# A nanobody meets a HicB-like antitoxin

Our target is a HicB-like antitoxin domain-containing protein from Secundilactobacillus malefermentans, and our binder is a nanobody.

Target sequence: MQNDMVSYPAVLTPLENDHFLISFPDIPGAFATAPCLSDAFSLAVDTLGSALLDRPNLPLPSDPPKNQFGPDGSLTILISVDLTHVA

Starting nanobody: QVQLQESGGGLVQAGGSLRLSCAASGSSIRNLIMGWYRQAPGKQRELVAHSDRYVRPYYADSVKGRFTISRDNAKNTVYLQMNSLKPEDTAVYYCNALRVYPDGSYDYYWGQGTQVTVSS

Backbone model:
């Protein structure tokens, strides 16, 4: 029996035109944009999965901040992927 | 400092095609979110397309199926292929780069723009 779930904090930052920047502080280069907040969740999962496949080793995840809301209007959420389903 | 230079604009008849180019310097486009915006006279600048590294490109509804954004990392250049052009596509087209820093902060960089005019 194997549990291969890994989780990383993602930061969702408002951009112009109501789009959002998705970034992963623990994974340099793992970023994308989303046209709305509801799309940002699925795109964050896709971004995380692709970025982890692009690497030889998994980065160590940080703890999420106690306050999810940043002073810049950003929101930090925890994004999880199952490594057995990352193609 | 990222610098962007657009080219490829011009006059074209409705139904025609153009390919815009955006040459980048100061950073590799592999590390940037690249995009195209356009602004018609008297209108607000609008996003046309984004090219992200890990997810499929985004397109505005008004251009889906007609426009394609692509990258050439070796030339550090981004393209916008515009097919089936309509008079409504007439605008100045701007290349845009978004540089994302590890702390989640970011900077925008803009080209000077290239005029696209689609005649009836």
């Amino acid at each position: 029996m194997q549990n291969d779930m890994v989780s990383y904090p993602a930061v969702l930052t408002p951009l112009e035109n109501d789009h959002f920047l998705i970034s992963f502080p623990d994974i340099p280069g793992a970023f994308a944009t989303a046209p709305c907040l509801s799309d940002a969740f699925s795109l964050a999962v896709d971004t995380l999965g692709s970025a982890l496949l692009d690497r030889p080793n998994l980065p160590l995840p940080s703890d999420p901040p106690k306050n999810q809301f940043g002073p810049d209007g950003s929101l930090t959420i925890l994004i999880s992927v199952d490594l057995t389903h990352v193609a | 400092q990222v610098q962007l230079q657009e080219s490829g604009g011009g006059l074209v008849q409705a139904g025609g095609s153009l390919r815009l180019s955006c040459a980048a310097s100061g950073s590799s486009i592999r590390n940037l979110i690249m995009g195209w915006y356009r602004q018609a006279p008297g209108k607000q600048r609008e996003l046309v397309a984004h090219s992200d590294r890990y997810v499929r490109p985004y397109y505005a509804d008004s251009v889906k199926g007609r426009f394609t954004i692509s990258r050439d990392n070796a030339k550090n250049t981004v393209y916008l292929q515009m097919n089936s052009l309509k008079p409504e596509d007439t605008a100045v087209y701007y290349c845009n780069a978004l540089r994302v820093y590890p702390d989640g902060s970011y900077d925008y960089y803009w080209g000077q723009g290239t005029q696209v005019t689609v005649s009836s």

Residues are numbered sequentially along each chain, without an antibody scheme. Every structure and every change in binding here is computed, and none is measured in the lab.

The starting design rests CDR1's Ile33 on target Phe31, Ala32 and Thr33. CDR2 hydrogen-bonds to target Thr33 and reaches the helical surface from Leu43 to Asp54, while CDR3 covers the target's Leu15, Leu21 and Phe31. This design is the current lead as we begin.

## 1. H50K+Y58L

In the binder's CDR2, His50 hydrogen-bonds to target Thr33, and Tyr58 lies against target His19 and Pro35. Were the binder to carry H50K+Y58L, how would it fare?

It is predicted to do worse than the current lead. The nanobody docks differently, with Leu58 on target Pro61 and Lys50 grazing target Pro61 and Asp63. Losing both sets of contacts probably unsettles the original pose.

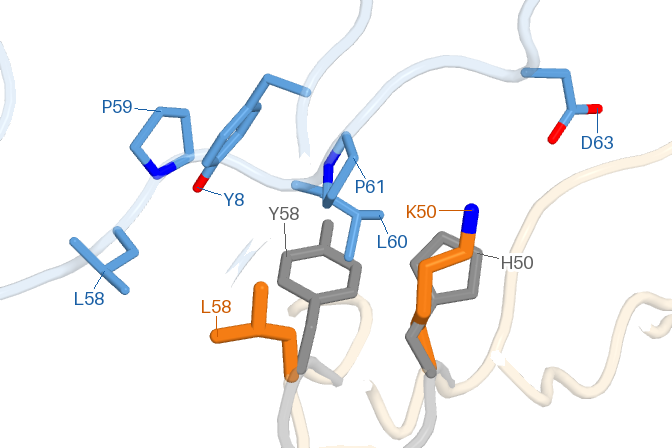
H50K+Y58L near target Pro61 and Asp63, with the old binder laid onto the new pose, old side chains gray, new ones orange and target residues blue. These views use one predicted model apiece and draw its polar contacts as dashes; only those that persist from model to model count as bonds in the text.

## 2. I33V+D52I

Binder Ile33 covers target Phe31 through Thr33, while Asp52 touches target Ala32 and hydrogen-bonds to the Thr33 backbone. Is the I33V+D52I version a better binder?

No, it is predicted to be far poorer, and no reliable pose emerges. Isoleucine's side chain cannot hydrogen-bond and valine offers less surface, so either swap could be responsible.

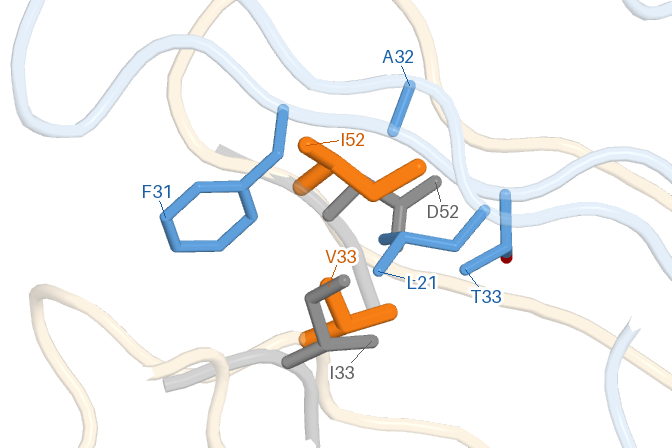
I33V+D52I with target Phe31, Ala32 and Thr33.

## 3. Y54H+Y106H

CDR2's Tyr54 sits on target Ala30, Thr47, Ser50 and Ala51 and hydrogen-bonds to target Asp54. CDR3's Tyr106 covers target Leu15 and Leu21. Does Y54H+Y106H bind better or worse?

Neither: predicted binding is about the same, and the current lead stays. His54 keeps most of the packing and bonds to target Ser50 and the Gly29 backbone, while His106 still covers both leucines. Polar rings seem able to substitute here, although binder Asp52 loses its backbone bond.

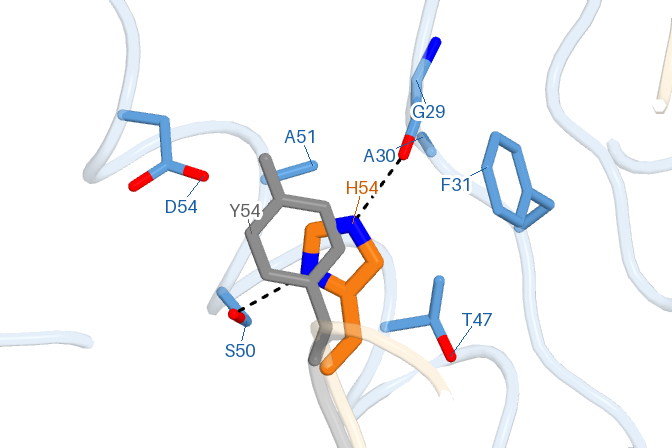
Y54H among target Gly29, Ala30, Thr47, Ser50, Ala51 and Asp54.

## 4. D52F+Y108K

Binder Asp52 holds the target's Thr33 backbone, whereas CDR3's Tyr108 only brushes target Leu15 and Glu16. Does D52F+Y108K compromise binding?

Yes, severely, in the prediction. Without a dependable pose we cannot read contacts, but we may suspect position 52, which again receives a side chain unable to hydrogen-bond.

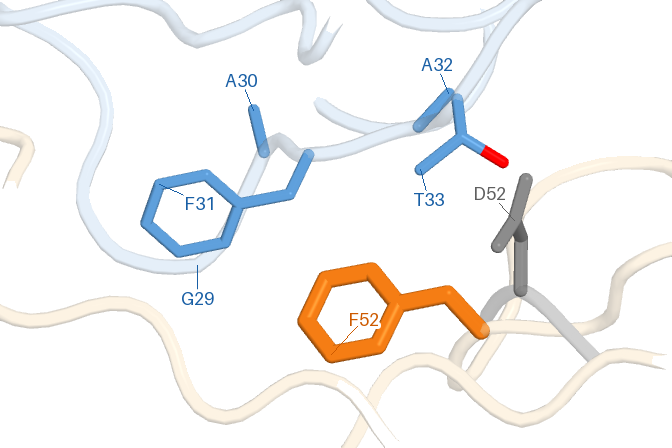
D52F with target Phe31, Ala32 and Thr33.

## 5. N31D+D52E

CDR1's Asn31 hardly meets target Phe31, and binder Asp52 contacts target Ala32 and the Thr33 backbone. Does N31D+D52E weaken or strengthen the association?

It is predicted to strengthen it, and this becomes the current lead. Glu52 keeps the backbone bond, adds a bond to target Thr33's side chain and packs against it. Asp31 remains peripheral, so glutamate's longer reach is the likelier explanation, though the swaps are not tested separately.

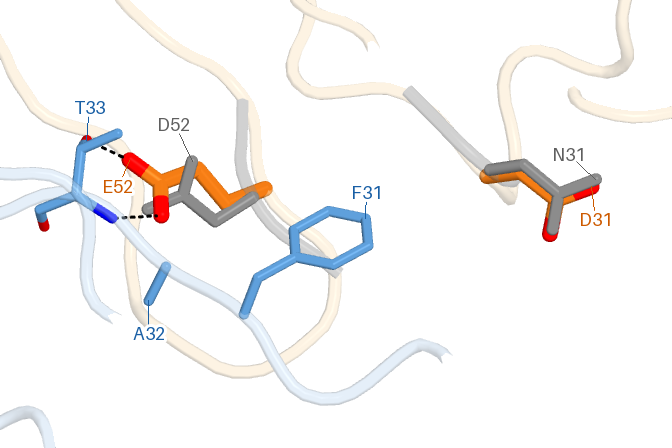
N31D+D52E beside target Phe31, Ala32 and Thr33.

## 6. R53Y+L98F

CDR2's Arg53 forms a salt bridge with target Asp54, and CDR3's Leu98 lightly touches target Leu15, Leu21 and Thr33. Does R53Y+L98F weaken binding?

Yes, predicted binding falls sharply. Phe98 settles on target Leu15, but Tyr53 scarcely reaches target Asp54. The added packing apparently cannot repay the lost charge pair, and the ring at 98 may itself fit badly.

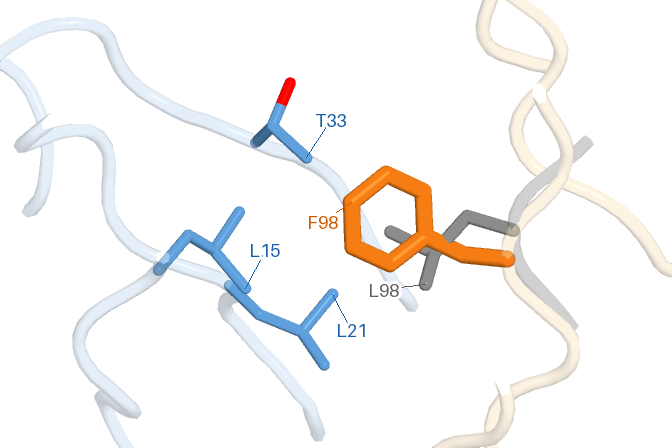
L98F near target Leu15, Leu21 and Thr33.

## 7. Y58F+L98H

Binder Tyr58 rests on target His19 and Pro35, while Leu98 sits just off the target's leucines. How would a binder carrying Y58F+L98H fare?

Far worse, by prediction. Phe58 keeps both contacts, and His98 only grazes target Leu15. Binder Gly104 gains a bond to target Thr13, but Ile33 leaves target Ala32 and framework Tyr37 loses its bond to target Asn17. A ring at 98 may disturb its neighbors, though the missing hydroxyl at 58 could also matter.

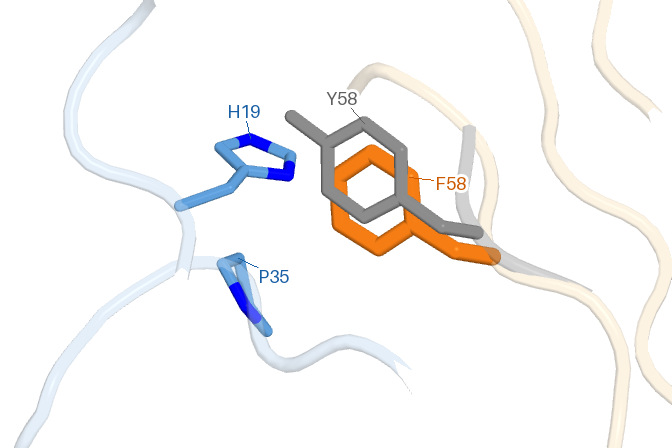
Y58F beside target His19 and Pro35.

## 8. I33Y+V100N

Binder Ile33 spans target Phe31 through Thr33, and CDR3's Val100 lies on target Leu21 and Phe31. Does I33Y+V100N make a better binder?

No, a much poorer one is expected. Each new residue retains only target Phe31. Tyrosine probably fits this stretch badly, and asparagine's polar amide is an unlikely match for the hydrophobic patch.

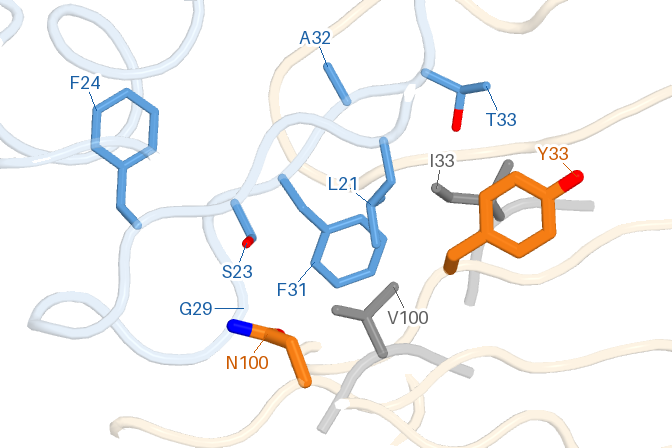
I33Y+V100N around target Leu21, Phe31, Ala32 and Thr33.

## 9. L32F+Y106A

CDR1's Leu32 skims target Phe31, and binder Tyr106 covers target Leu15 and Leu21. Is binding better or worse with L32F+Y106A?

Predicted binding is much worse. Phe32 adds no real contact, and Ala106 hardly reaches target Leu21. Histidine kept this patch covered, whereas a methyl group seems too small.

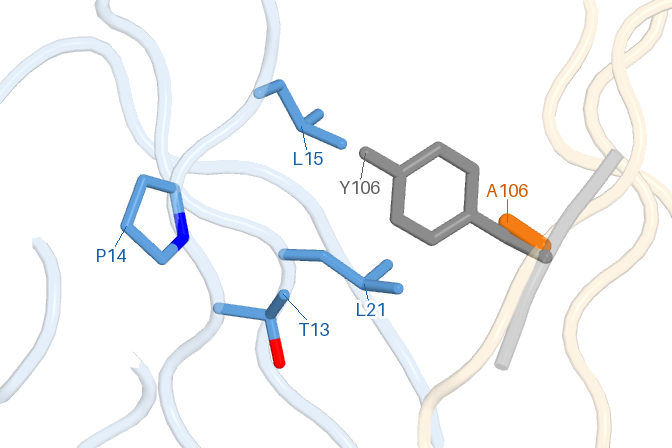
Y106A near target Thr13, Leu15 and Leu21.

## 10. I33F+E52A

Binder Ile33 and Glu52 share the target's Phe31 to Thr33 stretch, with Glu52 bonded to Thr33's backbone and side chain. Does I33F+E52A compromise binding?

Yes, the predicted loss is large. The pose shifts, putting Phe33 on target Leu21, Phe31 and Thr33, and Ala52 on target Phe31. Both binder His50 and position 52 lose their bonds to target Thr33, which probably outweighs a new salt bridge from framework Arg45 to target Glu16.

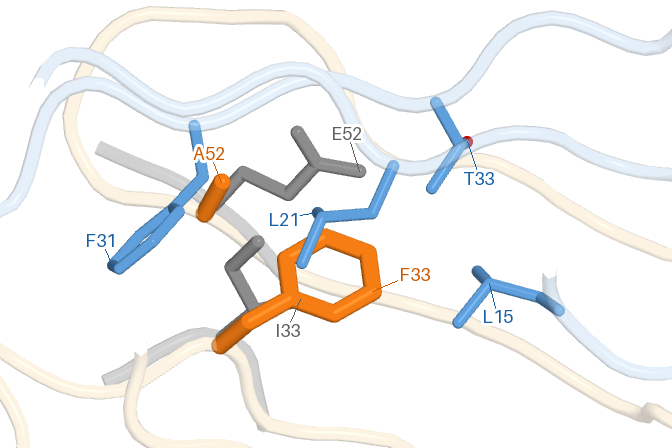
I33F+E52A near target Leu21, Phe31 and Thr33, with the old binder laid onto the new pose.

## 11. V55L+Y108R

CDR2's Val55 touches target Ala32 and Leu43, while binder Tyr108 brushes target Leu15 and Glu16. Does V55L+Y108R weaken or strengthen the association?

The computed association is stronger, making this the current lead. Leu55 extends to target Asp46, and Arg108 forms a salt bridge with target Glu16. Binder Tyr37 switches its bond to that glutamate, Pro102 meets target Pro25, and Gly104's backbone bonds to target Thr13. Fuller packing and charge pairing may both contribute.

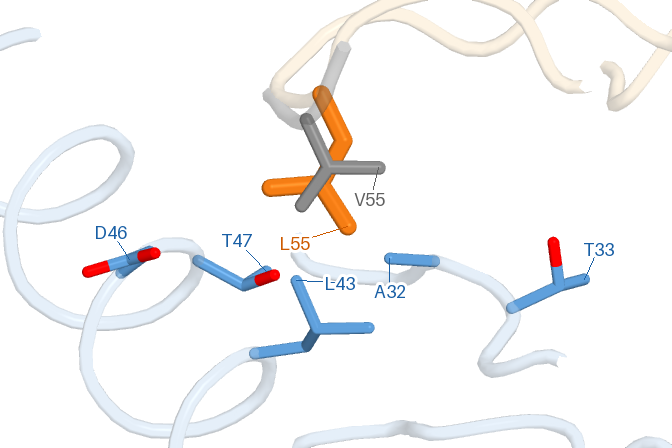
V55L among target Ala32, Leu43 and Asp46.

## 12. E52G+L55V

Binder Glu52 bonds to target Thr33, and Leu55 touches target Ala32, Leu43 and Asp46. Does E52G+L55V weaken binding?

Yes, it is predicted to. Gly52 makes no lasting contact, and Val55 falls short of target Asp46. Valine served in earlier leads, so the missing carboxylate is the stronger suspect.

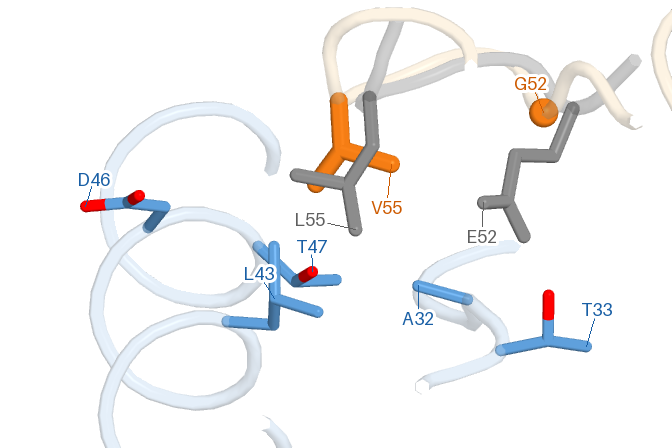
E52G+L55V near target Ala32, Thr33, Leu43 and Asp46.

## 13. P102Y+Y106A

In CDR3, Pro102 meets target Pro25, and Tyr106 now covers target Thr13, Leu15 and Leu21. Were the binder to carry P102Y+Y106A, how would it compare?

It is expected to fall far behind. Tyr102 lands on target Pro28, Ala106 only skims target Leu21, and binder Gly104 loses its bond to target Thr13. Alanine at 106 again accompanies a large drop, suggesting that this patch needs covering.

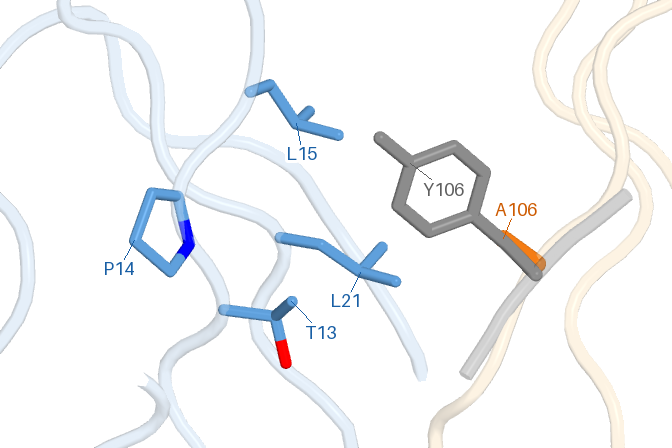
Y106A with target Thr13, Leu15 and Leu21.

## 14. L32I+Y54F

Binder Leu32 grazes target Phe31, while Tyr54 lies against the target's helix and hydrogen-bonds to its Asp54 and Arg55. Is the L32I+Y54F version the better binder?

No, it is predicted to be poorer. Ile32 has no stable contact, and Phe54 keeps most of the packing but loses both bonds. Binder Pro102 and Gly104 also let go. Since histidine was tolerated, position 54 seems to favor a ring that can hydrogen-bond.

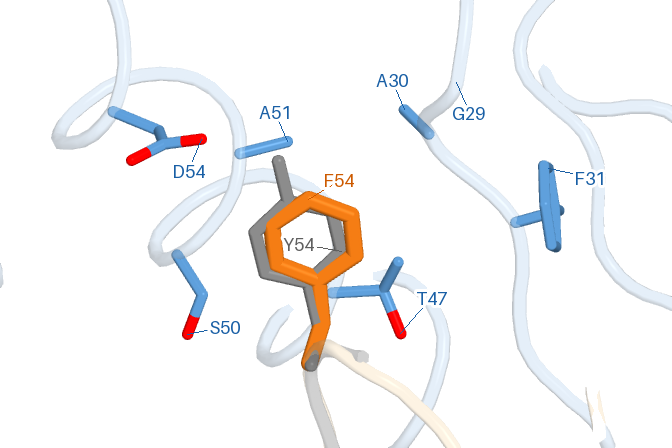
Y54F among target Ala30, Thr47, Ser50, Ala51 and Asp54.

## 15. V100F+R108H

Binder Val100 sits on target Leu21 and Phe31, and Arg108 pairs with target Glu16. Does V100F+R108H bind better or worse?

Predicted binding drops steeply. Phe100 adds target Ser23, but His108 loses contact, and binder Tyr37 releases target Glu16. Histidine, shorter and mostly neutral, probably cannot replace arginine, and the bulk at 100 may displace neighboring contacts.

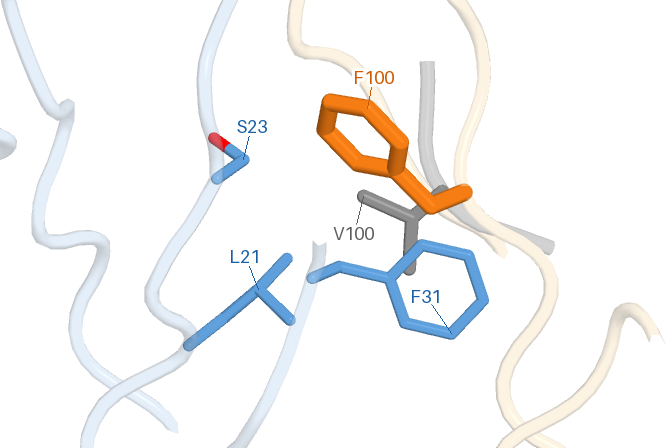
V100F against target Leu21, Ser23 and Phe31.

## 16. L55K+Y106P

Binder Leu55 touches target Ala32, Leu43 and Asp46, while Tyr106 covers target Thr13, Leu15 and Leu21. Does L55K+Y106P compromise binding?

Yes, according to the prediction. Pro106 keeps the same partners. Lys55 retains target Leu43 and bonds to the target's Thr33 backbone, while binder His50 loses its bond to Thr33 and Tyr58 leaves target His19. Lysine may upset this network, though proline could also strain CDR3.

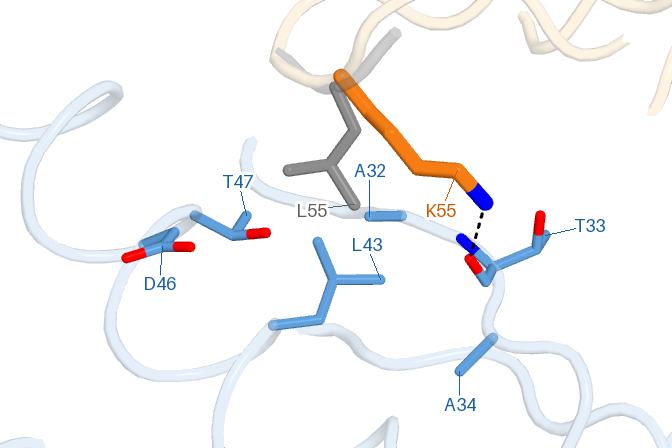
L55K near target Ala32, Thr33, Leu43 and Asp46.

## 17. Y58E+V100P

Binder Tyr58 rests on target His19 and Pro35, and Val100 on target Leu21 and Phe31. Does Y58E+V100P weaken or strengthen the association?

The prediction is a stronger association, so this becomes the current lead. Glu58 gives up target Pro35 but hydrogen-bonds to target His19. Pro100 keeps both partners, and binder Leu98 now packs against target Leu15 and Leu21. The new bond and a stiffer, better seated CDR3 are both plausible causes.

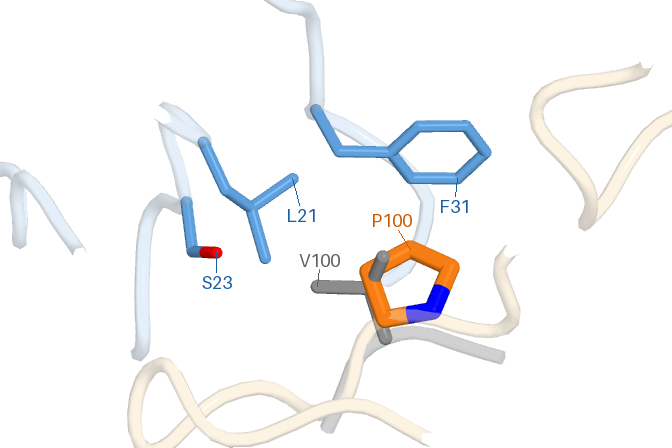
V100P beside target Leu21 and Phe31.

## 18. Y54N+S105G

Binder Tyr54 lies on target Thr47, Ser50 and Ala51 and bonds to target Asp54, while CDR3's Ser105 skims target Leu21. Does Y54N+S105G weaken binding?

Yes, the predicted weakening is large. Gly105 remains peripheral, Asn54 holds nothing steadily, and binder Arg53 trades its salt bridge for a bond to the target's Gly29 backbone. Polarity without a ring seems insufficient at 54.

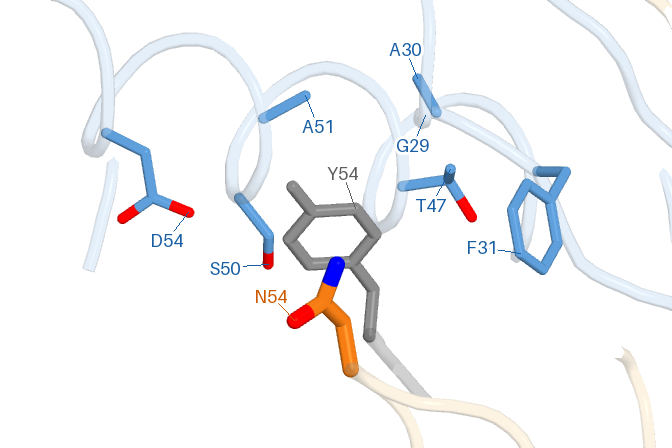
Y54N near target Thr47, Ser50, Ala51 and Asp54.

## What this target wants

The best design comes from trial 17 and carries N31D+D52E+V55L+Y58E+V100P+Y108R. It is predicted to bind far better than the start, with a confidently modelled interface.

Final nanobody: QVQLQESGGGLVQAGGSLRLSCAASGSSIRDLIMGWYRQAPGKQRELVAHSERYLRPEYADSVKGRFTISRDNAKNTVYLQMNSLKPEDTAVYYCNALRPYPDGSYDRYWGQGTQVTVSS

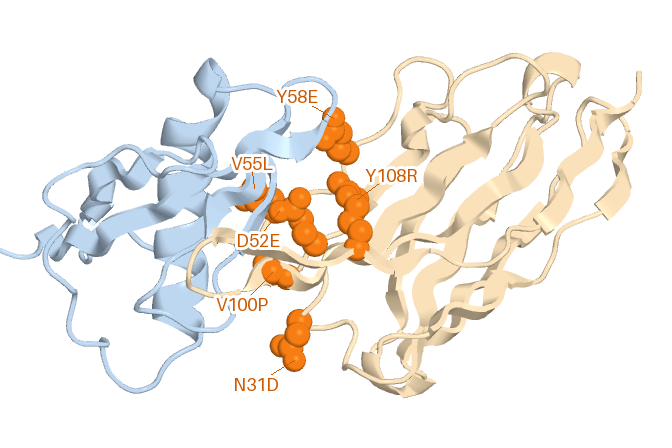
The final complex, with the target pale blue, the binder pale orange and side chains that differ from the start as orange spheres.

Because swaps come in pairs, each position's preference is an inference. At the center, the predictions favor binder Ile33 on target Phe31 through Thr33, with His50 and a carboxylate at 52, preferably glutamate, bonding to target Thr33. Toward the target's helix, they favor Arg53 paired with target Asp54, a hydrogen-bonding ring at binder position 54, and an aliphatic residue such as leucine at 55.

Over target Leu15, Leu21 and Phe31, they favor binder Leu98, compact nonpolar Pro100, and tyrosine or histidine at 106. Around the edge, they favor binder Glu58 for target His19, Pro102 for target Pro25, and Arg108 for target Glu16.

The predictions argue against stripping the carboxylate from binder position 52, putting aromatic rings at 33, 98 or 100, shrinking 54 to asparagine or 106 to alanine, and breaking either salt bridge.